# Reading a nanobody interface on adenylosuccinate synthetase

The target, adenylosuccinate synthetase from Limosilactobacillus (possibly a single domain of it): GHEYCTFTGRPRRVGWFDTVAMRHARRVSGLSVLSLNLLDVLTGLKTVKLCKAYKLDGKVIDYYPASLKELDRCEPVYEEMPGWDEDITGVKKFEDLPVNAQNYLKRVSELSETPLATVSVGADRIQTIIVKDPWEL

The starting binder, a 118-residue nanobody: EVQLVESGGGLVQPGGSLRLSCAASGYTISDSVLGWYRQAPGKGREFVAAINRTGRTYYADSVKGRFTISRDNSKNTVYLQMNSLRAEDTAVYYCAALTDSDDGGDYWGQGTQVTVSS

Folding the sequences together gives this model.
Amino acid sequence: GHEYCTFTGRPRRVGWFDTVAMRHARRVSGLSVLSLNLLDVLTGLKTVKLCKAYKLDGKVIDYYPASLKELDRCEPVYEEMPGWDEDITGVKKFEDLPVNAQNYLKRVSELSETPLATVSVGADRIQTIIVKDPWEL
Amino acid sequence: EVQLVESGGGLVQPGGSLRLSCAASGYTISDSVLGWYRQAPGKGREFVAAINRTGRTYYADSVKGRFTISRDNSKNTVYLQMNSLRAEDTAVYYCAALTDSDDGGDYWGQGTQVTVSS
């Protein structure tokens, strides 16, 4: 599986998590589970975002374009969700995360069509939540 | 108009140091997550460092202990202090900001070249 930062999905295209790129990666590389890094980077933002689709030449598309020229013309279509202010760096279990953080993670997994296996909540490698039943989110 | 402008790149010998600056205009950086990314020739853009709204810092494993990200909200500027530079650090370095504004999700600078060569 690929590790993805909540700060950025693909640095070249968007700064927010890009579920269009994730669905594409799942199809072409056989990605089975998602490891999401740096969730606590987002603490304190009023809203958190994810890219759910692209807009190409005025048309909303949900697939990753085959050509680099088309991709360069794409604009992200964001979904906005409420953020959280709570310090999450000490959280050990998914259910102990703020509700808004739980909802964000569920939506990222849902739109990526990929179960969420781990979530990094701090700068230290040990600050990682292991999701016990990724398919039950 | 939001602009992020990087400066401080250049040519340096292995083991040397550089300090990159990223000055923001048209936006107040205290409301955003700030980061540095880099792109070497023929490679994708990779994460280097980030600083969130509460001042917590994050680093890629390859730069931990050598690079330090910081911000000065009064100067609307984010910095990357790069010490003990290695040839593999050669890249274009980009400053980036994530905001919670309705109009946009992210902003990027034009990049500054860092070359580590003897």
């Amino acid at each position: 599986g690929h590790e993805y930062c909540t700060f950025t999905g693909r640095p070249r295209r968007v700064g927010w998590f890009d579920t269009v790129a994730m669905r594409h990666a799942r199809r072409v590389s056989g990605l089975s589970v998602l490891s999401l890094n740096l969730l606590d980077v987002l603490t304190g933002l009023k809203t958190v975002k994810l890219c759910k689709a692209y807009k190409l030449d005025g048309k909303v598309i949900d697939y990753y374009p085959a050509s680099l020229k088309e991709l360069d013309r794409c604009e992200p279509v964001y979904e906005e969700m409420p953020g959280w202010d709570e310090d999450i760096t000490g959280v050990k279990k998914f259910e102990d995360l703020p509700v808004n953080a739980q909802n964000y993670l569920k939506r990222v997994s849902e739109l990526s069509e990929t179960p969420l296996a781990t979530v990094s909540v701090g700068a230290d490698r040990i600050q990682t939540i292991i999701v016990k039943d990724p398919w039950e989110l | 108009e939001v602009q992020l402008v990087e400066s401080g790149g250049g040519l340096v010998q292995p083991g040397g140091s550089l300090r990159l600056s990223c000055a923001a205009s048209g936006y107040t950086i205290s409301d955003s997550v700030l980061g540095w990314y880099r792109q070497a020739p023929g490679k994708g853009r990779e994460f280097v460092a980030a600083i969130n709204r509460t001042g917590r810092t994050y680093y890629a494993d390859s730069v931990k202990g050598r690079f330090t990200i910081s911000r000065d909200n009064s100067k609307n500027t984010v910095y990357l202090q790069m010490n003990s530079l290695r040839a593999e650090d050669t890249a274009v370095y980009y400053c980036a900001a994530l905001t919670d504004s309705d109009d946009g999700g992210d902003y990027w600078g034009q990049g500054t070249q860092v070359t580590v060569s003897s």

Residues are numbered sequentially along each chain, with no antibody numbering scheme. All structures and binding outcomes here are computed predictions, not measurements.

The site is made mostly of loops. In the starting model, target F7 is surrounded by the binder's V33, Y37 and L98. The binder's CDR2 loop covers target D40 and V41, in a helix, and the G44–L45 loop beyond. CDR3 makes hydrogen bonds to target G15, W16, K46 and K49.

Each trial edits the parent sequence, meaning the best binder so far, and is compared with it.

## CDR2 and CDR3 against the target's loops

Trial 1 makes N52→L + T57→S + D106→L, and the result is predicted to bind far worse. In the parent sequence, N52 hydrogen-bonds to the backbone of target D40 and rests on V41, D106 bonds to the backbone of target G15, and T57 only grazes target A123. Leucine side chains cannot form hydrogen bonds, which may be the cost. The model cannot place this variant reliably, and no single edit can be blamed.

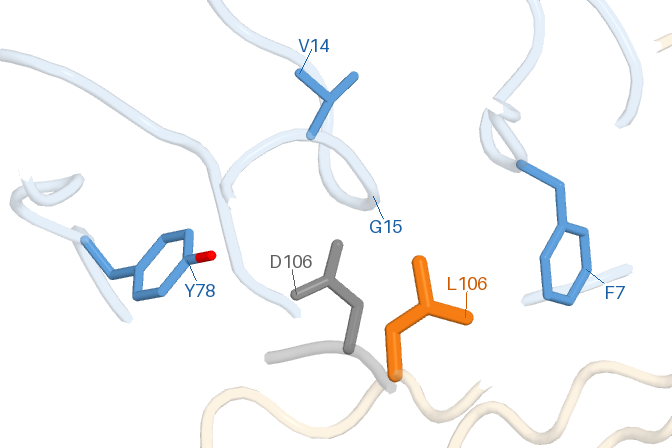
D106→L near target F7, V14, G15 and Y78, with the old side chain in gray, the new one in orange and target residues in blue. Only one of the repeated predictions is pictured each time, with dashes for its possible hydrogen bonds; only those that persist from model to model count as bonds in the text.

Trial 2, R56→T + S101→R + G105→D, is also much less likely to bind, by the model. Threonine cannot reproduce the salt bridge from R56 to target D40. S101 and G105 use their backbones to bond to target K49 and W16, respectively, so the edits put a positive charge near a lysine and a side chain where there was none. Any of these could hurt, and no dependable pose emerges to say which.

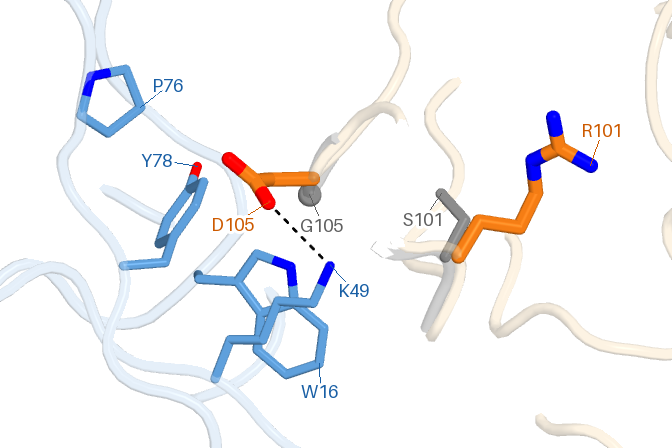
G105→D and S101→R, with target W16, K49, P76 and Y78.

With R53→L + G104→W in trial 3, predicted affinity is lower. L53 still lies against target G44 and L45 but lacks the arginine's hydrogen bond to the G44 backbone. W104 keeps the backbone bond to target K49, and its large ring finds no new partner. The binder's Y37 also slips off target T8. The added hydrophobic surface brings no new contacts, though the pair leaves the cause of the decline open.

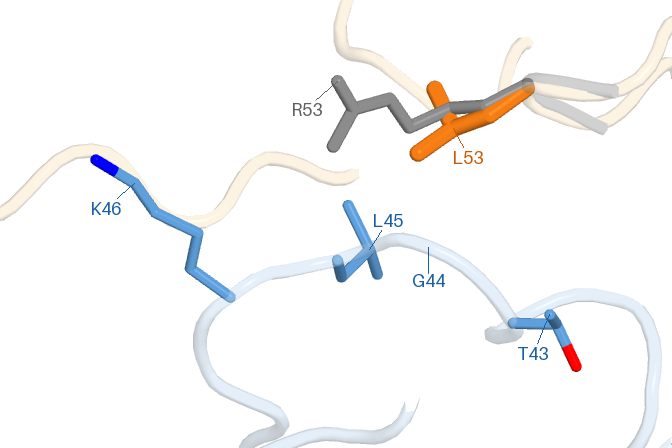
R53→L beside target T43, G44, L45 and K46.

Trial 4 tests G105→Y alone, and it is predicted to be very harmful. The backbone bond from G105 to target W16 can no longer be followed, since the binder has no convincing placement. Glycine fits tight spaces and adopts backbone angles that other residues resist, so this position probably needs its small size or its flexibility. That would also fit the aspartate in trial 2.

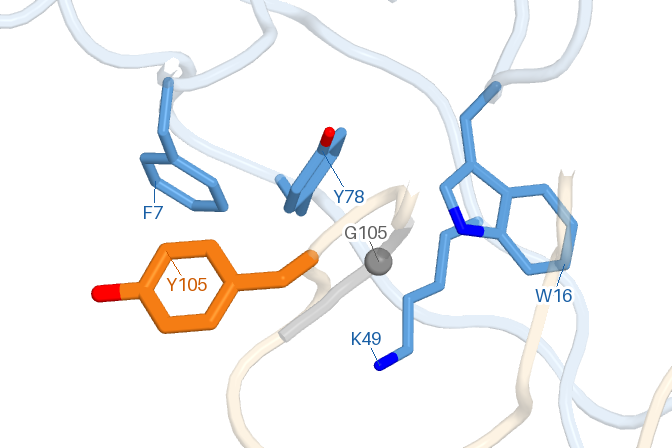
G105→Y among target F7, W16, K49 and Y78.

## The CDR2 arginines and their surroundings

In trial 5, R53→W + S101→N ranks far worse. The model settles on no clear complex, so the hold of R53 on target G44 and L45, and of S101 on target K49, has no counterpart to inspect. A rigid tryptophan might crowd the G44 loop, but the asparagine's share is unknown.

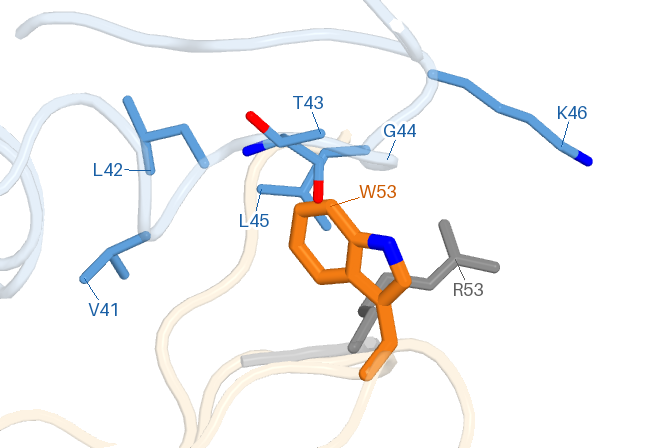
R53→W, with the variant laid onto the earlier design's pose, beside target V41 through K46.

Trial 6 pairs R56→Q + L98→A, and predicted binding is again much weaker. Glutamine removes the charge that R56 offers target D40. Alanine removes most of the side chain with which L98 nestles against target F7, G15 and W16. Losing either a salt bridge or hydrophobic filling is a plausible cause, and the pose is too uncertain to separate them.

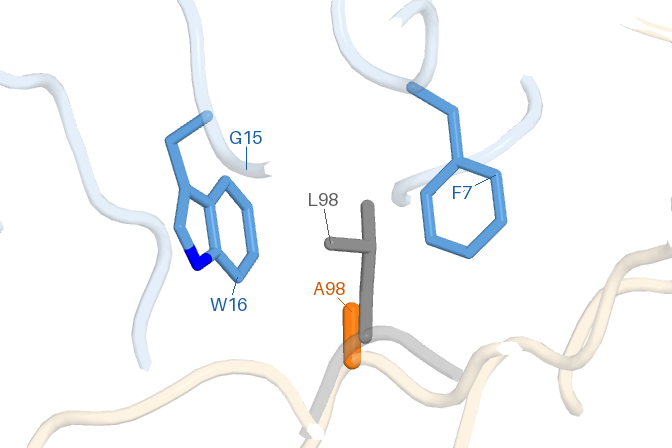
L98→A facing target F7, G15 and W16.

Trial 7, R53→P + R56→Y, is predicted to bind worse. P53 stays against target G44 and L45, without the hydrogen bond. Y56 gives up the salt bridge to target D40, bonds to target D87 and leans on D87 and T89. Elsewhere, the binder's T54 picks up target T43, while its D100 loses touch with target L45. With two target aspartates within reach, position 56 may prefer a positive charge, although every replacement there comes with other edits. The starting design remains the parent sequence.

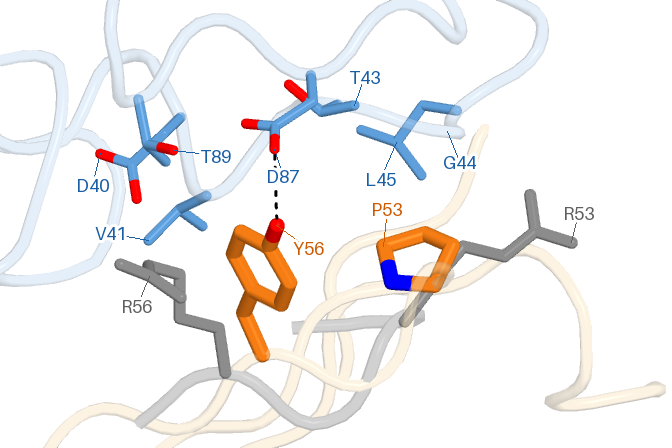
R53→P and R56→Y, with target D40, V41, T43, G44, L45, D87 and T89.

## Around target K49, G44 and G15

Trial 8 makes L34→G + S101→D, and the pair is predicted to bind better. Position 34 only brushes target F7, before and after. D101 keeps the serine's backbone bond to target K49, and the binder's D100 comes away from target L45. An acid near a lysine is chemically sensible, but no salt bridge appears here, and the contacts do not explain the gain. Both edits enter the parent sequence.

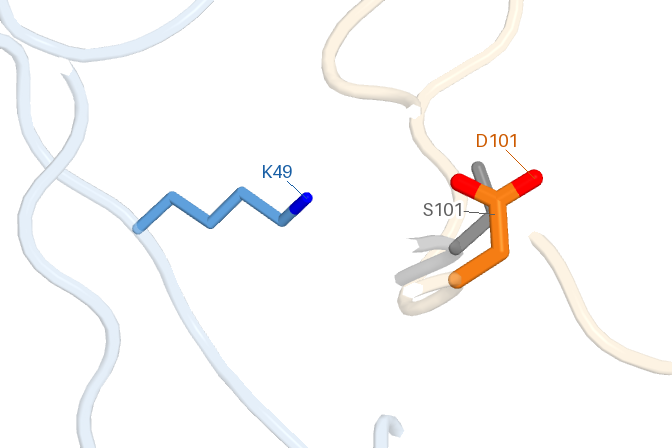
S101→D next to target K49.

R53→A, the only edit in trial 9, is predicted to be helpful. Alanine keeps contact with target G44 but gives up target L45 and the hydrogen bond. Around it, the binder's T54 meets target T43, A96 meets target F7, and D101 forms a salt bridge with target K49. The binder's Y37 and F47 lose contact with target T8 and F7, respectively.

The arginine's hydrogen bond is evidently dispensable in the model. A small side chain may let the binder settle differently, which would fit the poorer showing of the bulkier leucine and tryptophan and the backbone-constraining proline, though those all had partner edits. A53 is carried forward.

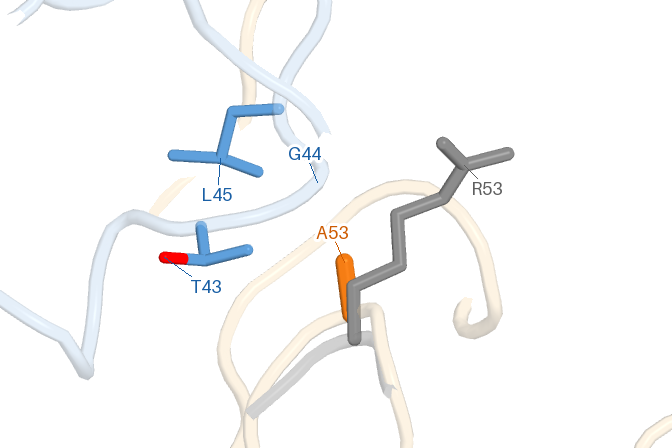
R53→A against target T43, G44 and L45.

Trial 10 combines V33→I + D103→P + D106→Q, and predicted affinity is higher. I33 covers the same target F7, V41 and L45 as the valine now does, with one more carbon to offer that hydrophobic patch. D103 has no lasting contact, while P103 skims target K49 and Y78. Q106 stays against target G15 but drops the aspartate's contact with target V14 and its hydrogen bonds to target G15 and Y78.

The binder also loses both the D101 salt bridge and the G104 backbone bond to target K49, along with the packing of D100 on target T47. These losses do not explain an improvement. Snugger packing or a stiffer, less acidic CDR3 might. All three edits join the parent sequence.

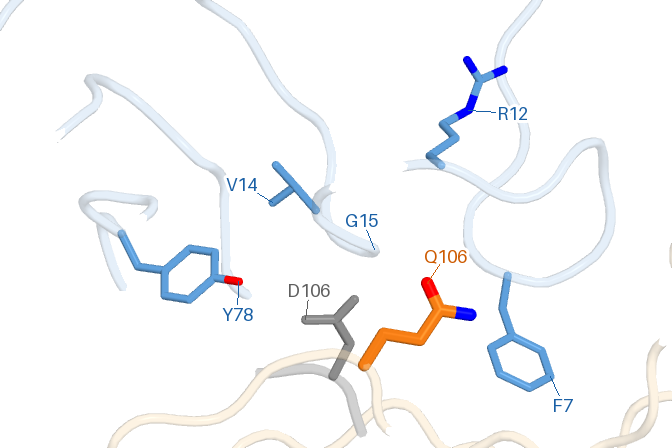
D106→Q, with target F7, R12, V14, G15 and Y78.

## The CDR3 tip and the edge of CDR2

Trial 11, T54→I + G104→E, ranks about the same. Isoleucine rests on target T43 just as threonine does. Where G104 only grazes target K49 and Y78, E104 makes a backbone hydrogen bond to Y78, and the binder's Q106 gains contact with target F7. The additions bring no clear predicted benefit, so neither edit is kept.

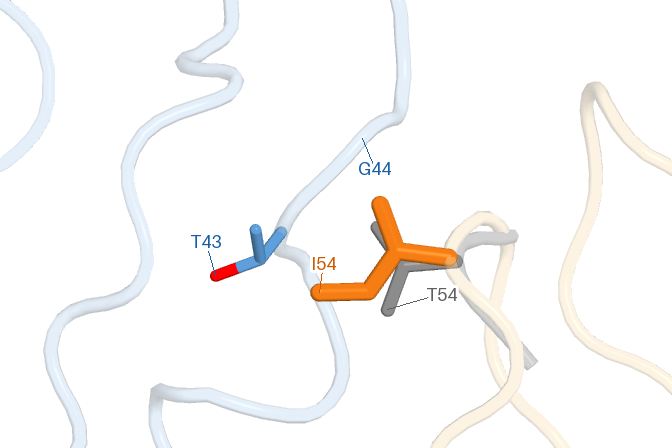
T54→I beside target T43 and G44.

Trial 12 takes G104→E by itself, and it is predicted to be harmless but no help. The backbone bond to target Y78 appears again, and the binder's D102 gains a salt bridge with target K49. Such pairings at the edge of an interface may do little more than replace bonds to water. Read with trial 11, this suggests that T54→I is roughly neutral too. The parent sequence is unchanged.

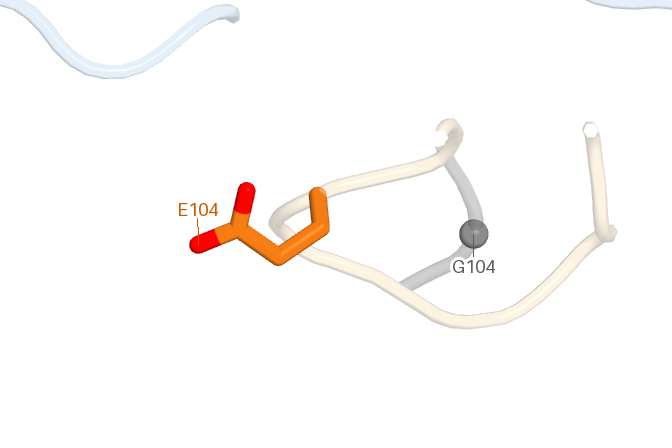
G104→E, with the old binder laid onto the new pose and no target residue close enough to be drawn.

Trial 13 restores a starting residue with P103→D, and the design is less likely to bind, by the model. The proline's light touch on target K49 and Y78 gives way to no steady contact. The binder's D100 regains its packing on target T47, but farther off, Y58 leaves target T8 and A96 leaves target F7. Since this edit stands alone, it shows that P103 contributes to the prediction, perhaps by holding CDR3 in shape or by sparing an already acidic loop another charge. The proline stays.

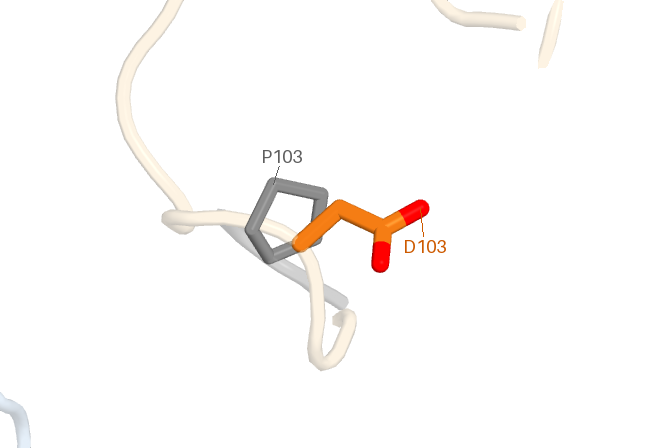
P103→D, with no target residue near enough to be drawn.

## CDR1 and the start of CDR3

In trial 14, D31→W + L98→P + P103→M is predicted to bind far worse, and the model finds no trustworthy pose. D31 only brushes target L45 in the parent sequence, whereas L98 sits against target F7, G15 and W16. Proline would shorten that side chain and restrict its backbone, while methionine removes the proline favored at 103. L98 is a reasonable suspect, as in trial 6, but it is never changed alone.

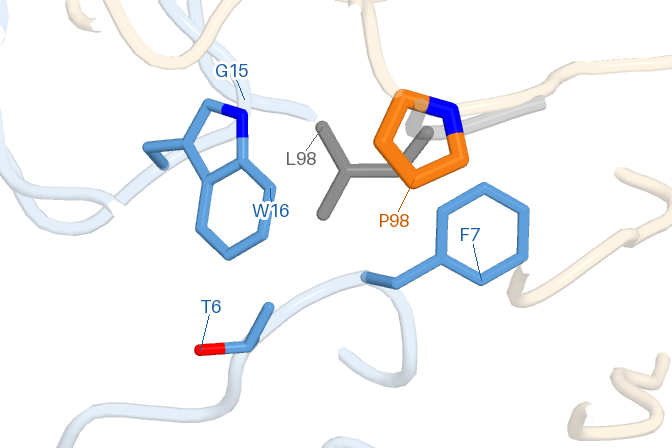
L98→P, with the variant laid onto the earlier design's pose, near target T6, F7, G15 and W16.

Trial 15, S32→P + D100→E, ranks far worse. S32 grazes target L45, and P32 has no consistent partner. D100 hydrogen-bonds to the backbones of target K46 and T47, while the longer E100 keeps only the K46 bond and lies against target L45 and K46. As in trial 13, the binder's Y58 and A96 lose target T8 and F7. The glutamate may overshoot, or the proline may distort CDR1. Neither edit is kept.

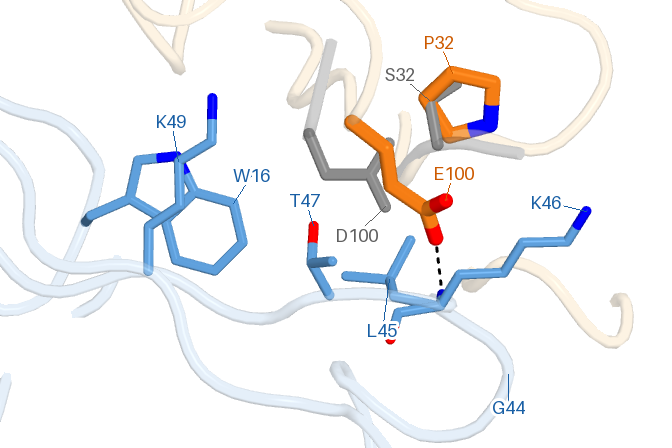
D100→E and S32→P, with target W16, G44, L45, K46, T47 and K49.

## The whole interface

The best design overall comes from trial 10 and carries V33→I + L34→G + R53→A + S101→D + D103→P + D106→Q. It is predicted to bind far better than the start, and its modeled interface is confident.

Its sequence: EVQLVESGGGLVQPGGSLRLSCAASGYTISDSIGGWYRQAPGKGREFVAAINATGRTYYADSVKGRFTISRDNSKNTVYLQMNSLRAEDTAVYYCAALTDDDPGGQYWGQGTQVTVSS

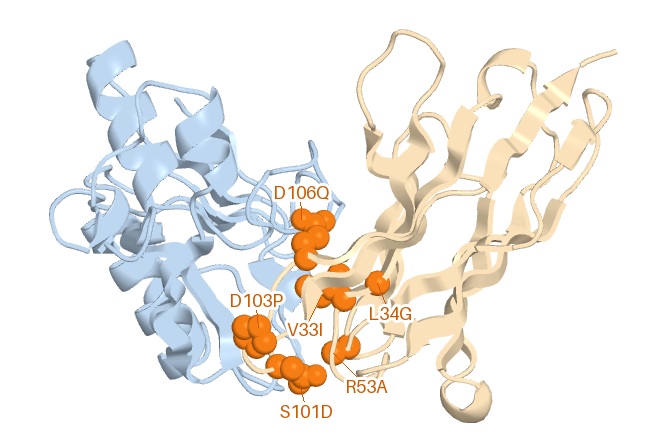
The final complex, with the target in pale blue, the binder in pale orange and side chains that differ from the start as orange spheres.

## What this target wants

The predictions favor a hydrophobic center around target F7, supplied by the binder's I33, A50, A96 and L98. I33 also covers target V41 and L45, and L98 reaches target G15 and W16. Framework aromatics extend this surface, with Y37 and W108 on target P11 and F47 on target T8.

Around that center, the favored design offers polar groups to the target's exposed backbone. Y37 bonds to target F7 and G9, N52 to D40 and V41, and D100 to K46 and T47, while the backbone of T99 bonds to target W16. Y58 engages both the backbone and the side chain of target D40. R56 supplies a positive charge, now paired with target D87 instead of D40.

Single edits give the firmest guidance: the model prefers alanine to arginine at 53, proline to aspartate at 103, and glycine to tyrosine at 105. Combined edits argue more tentatively against bulky hydrophobic residues at 53, shrinking L98, lengthening D100, putting proline at 32, or replacing N52 or R56. Isoleucine at 54 and glutamate at 104 appear to be tolerated without gain, and extra polar contacts with target K49 and Y78 do not by themselves raise predicted affinity.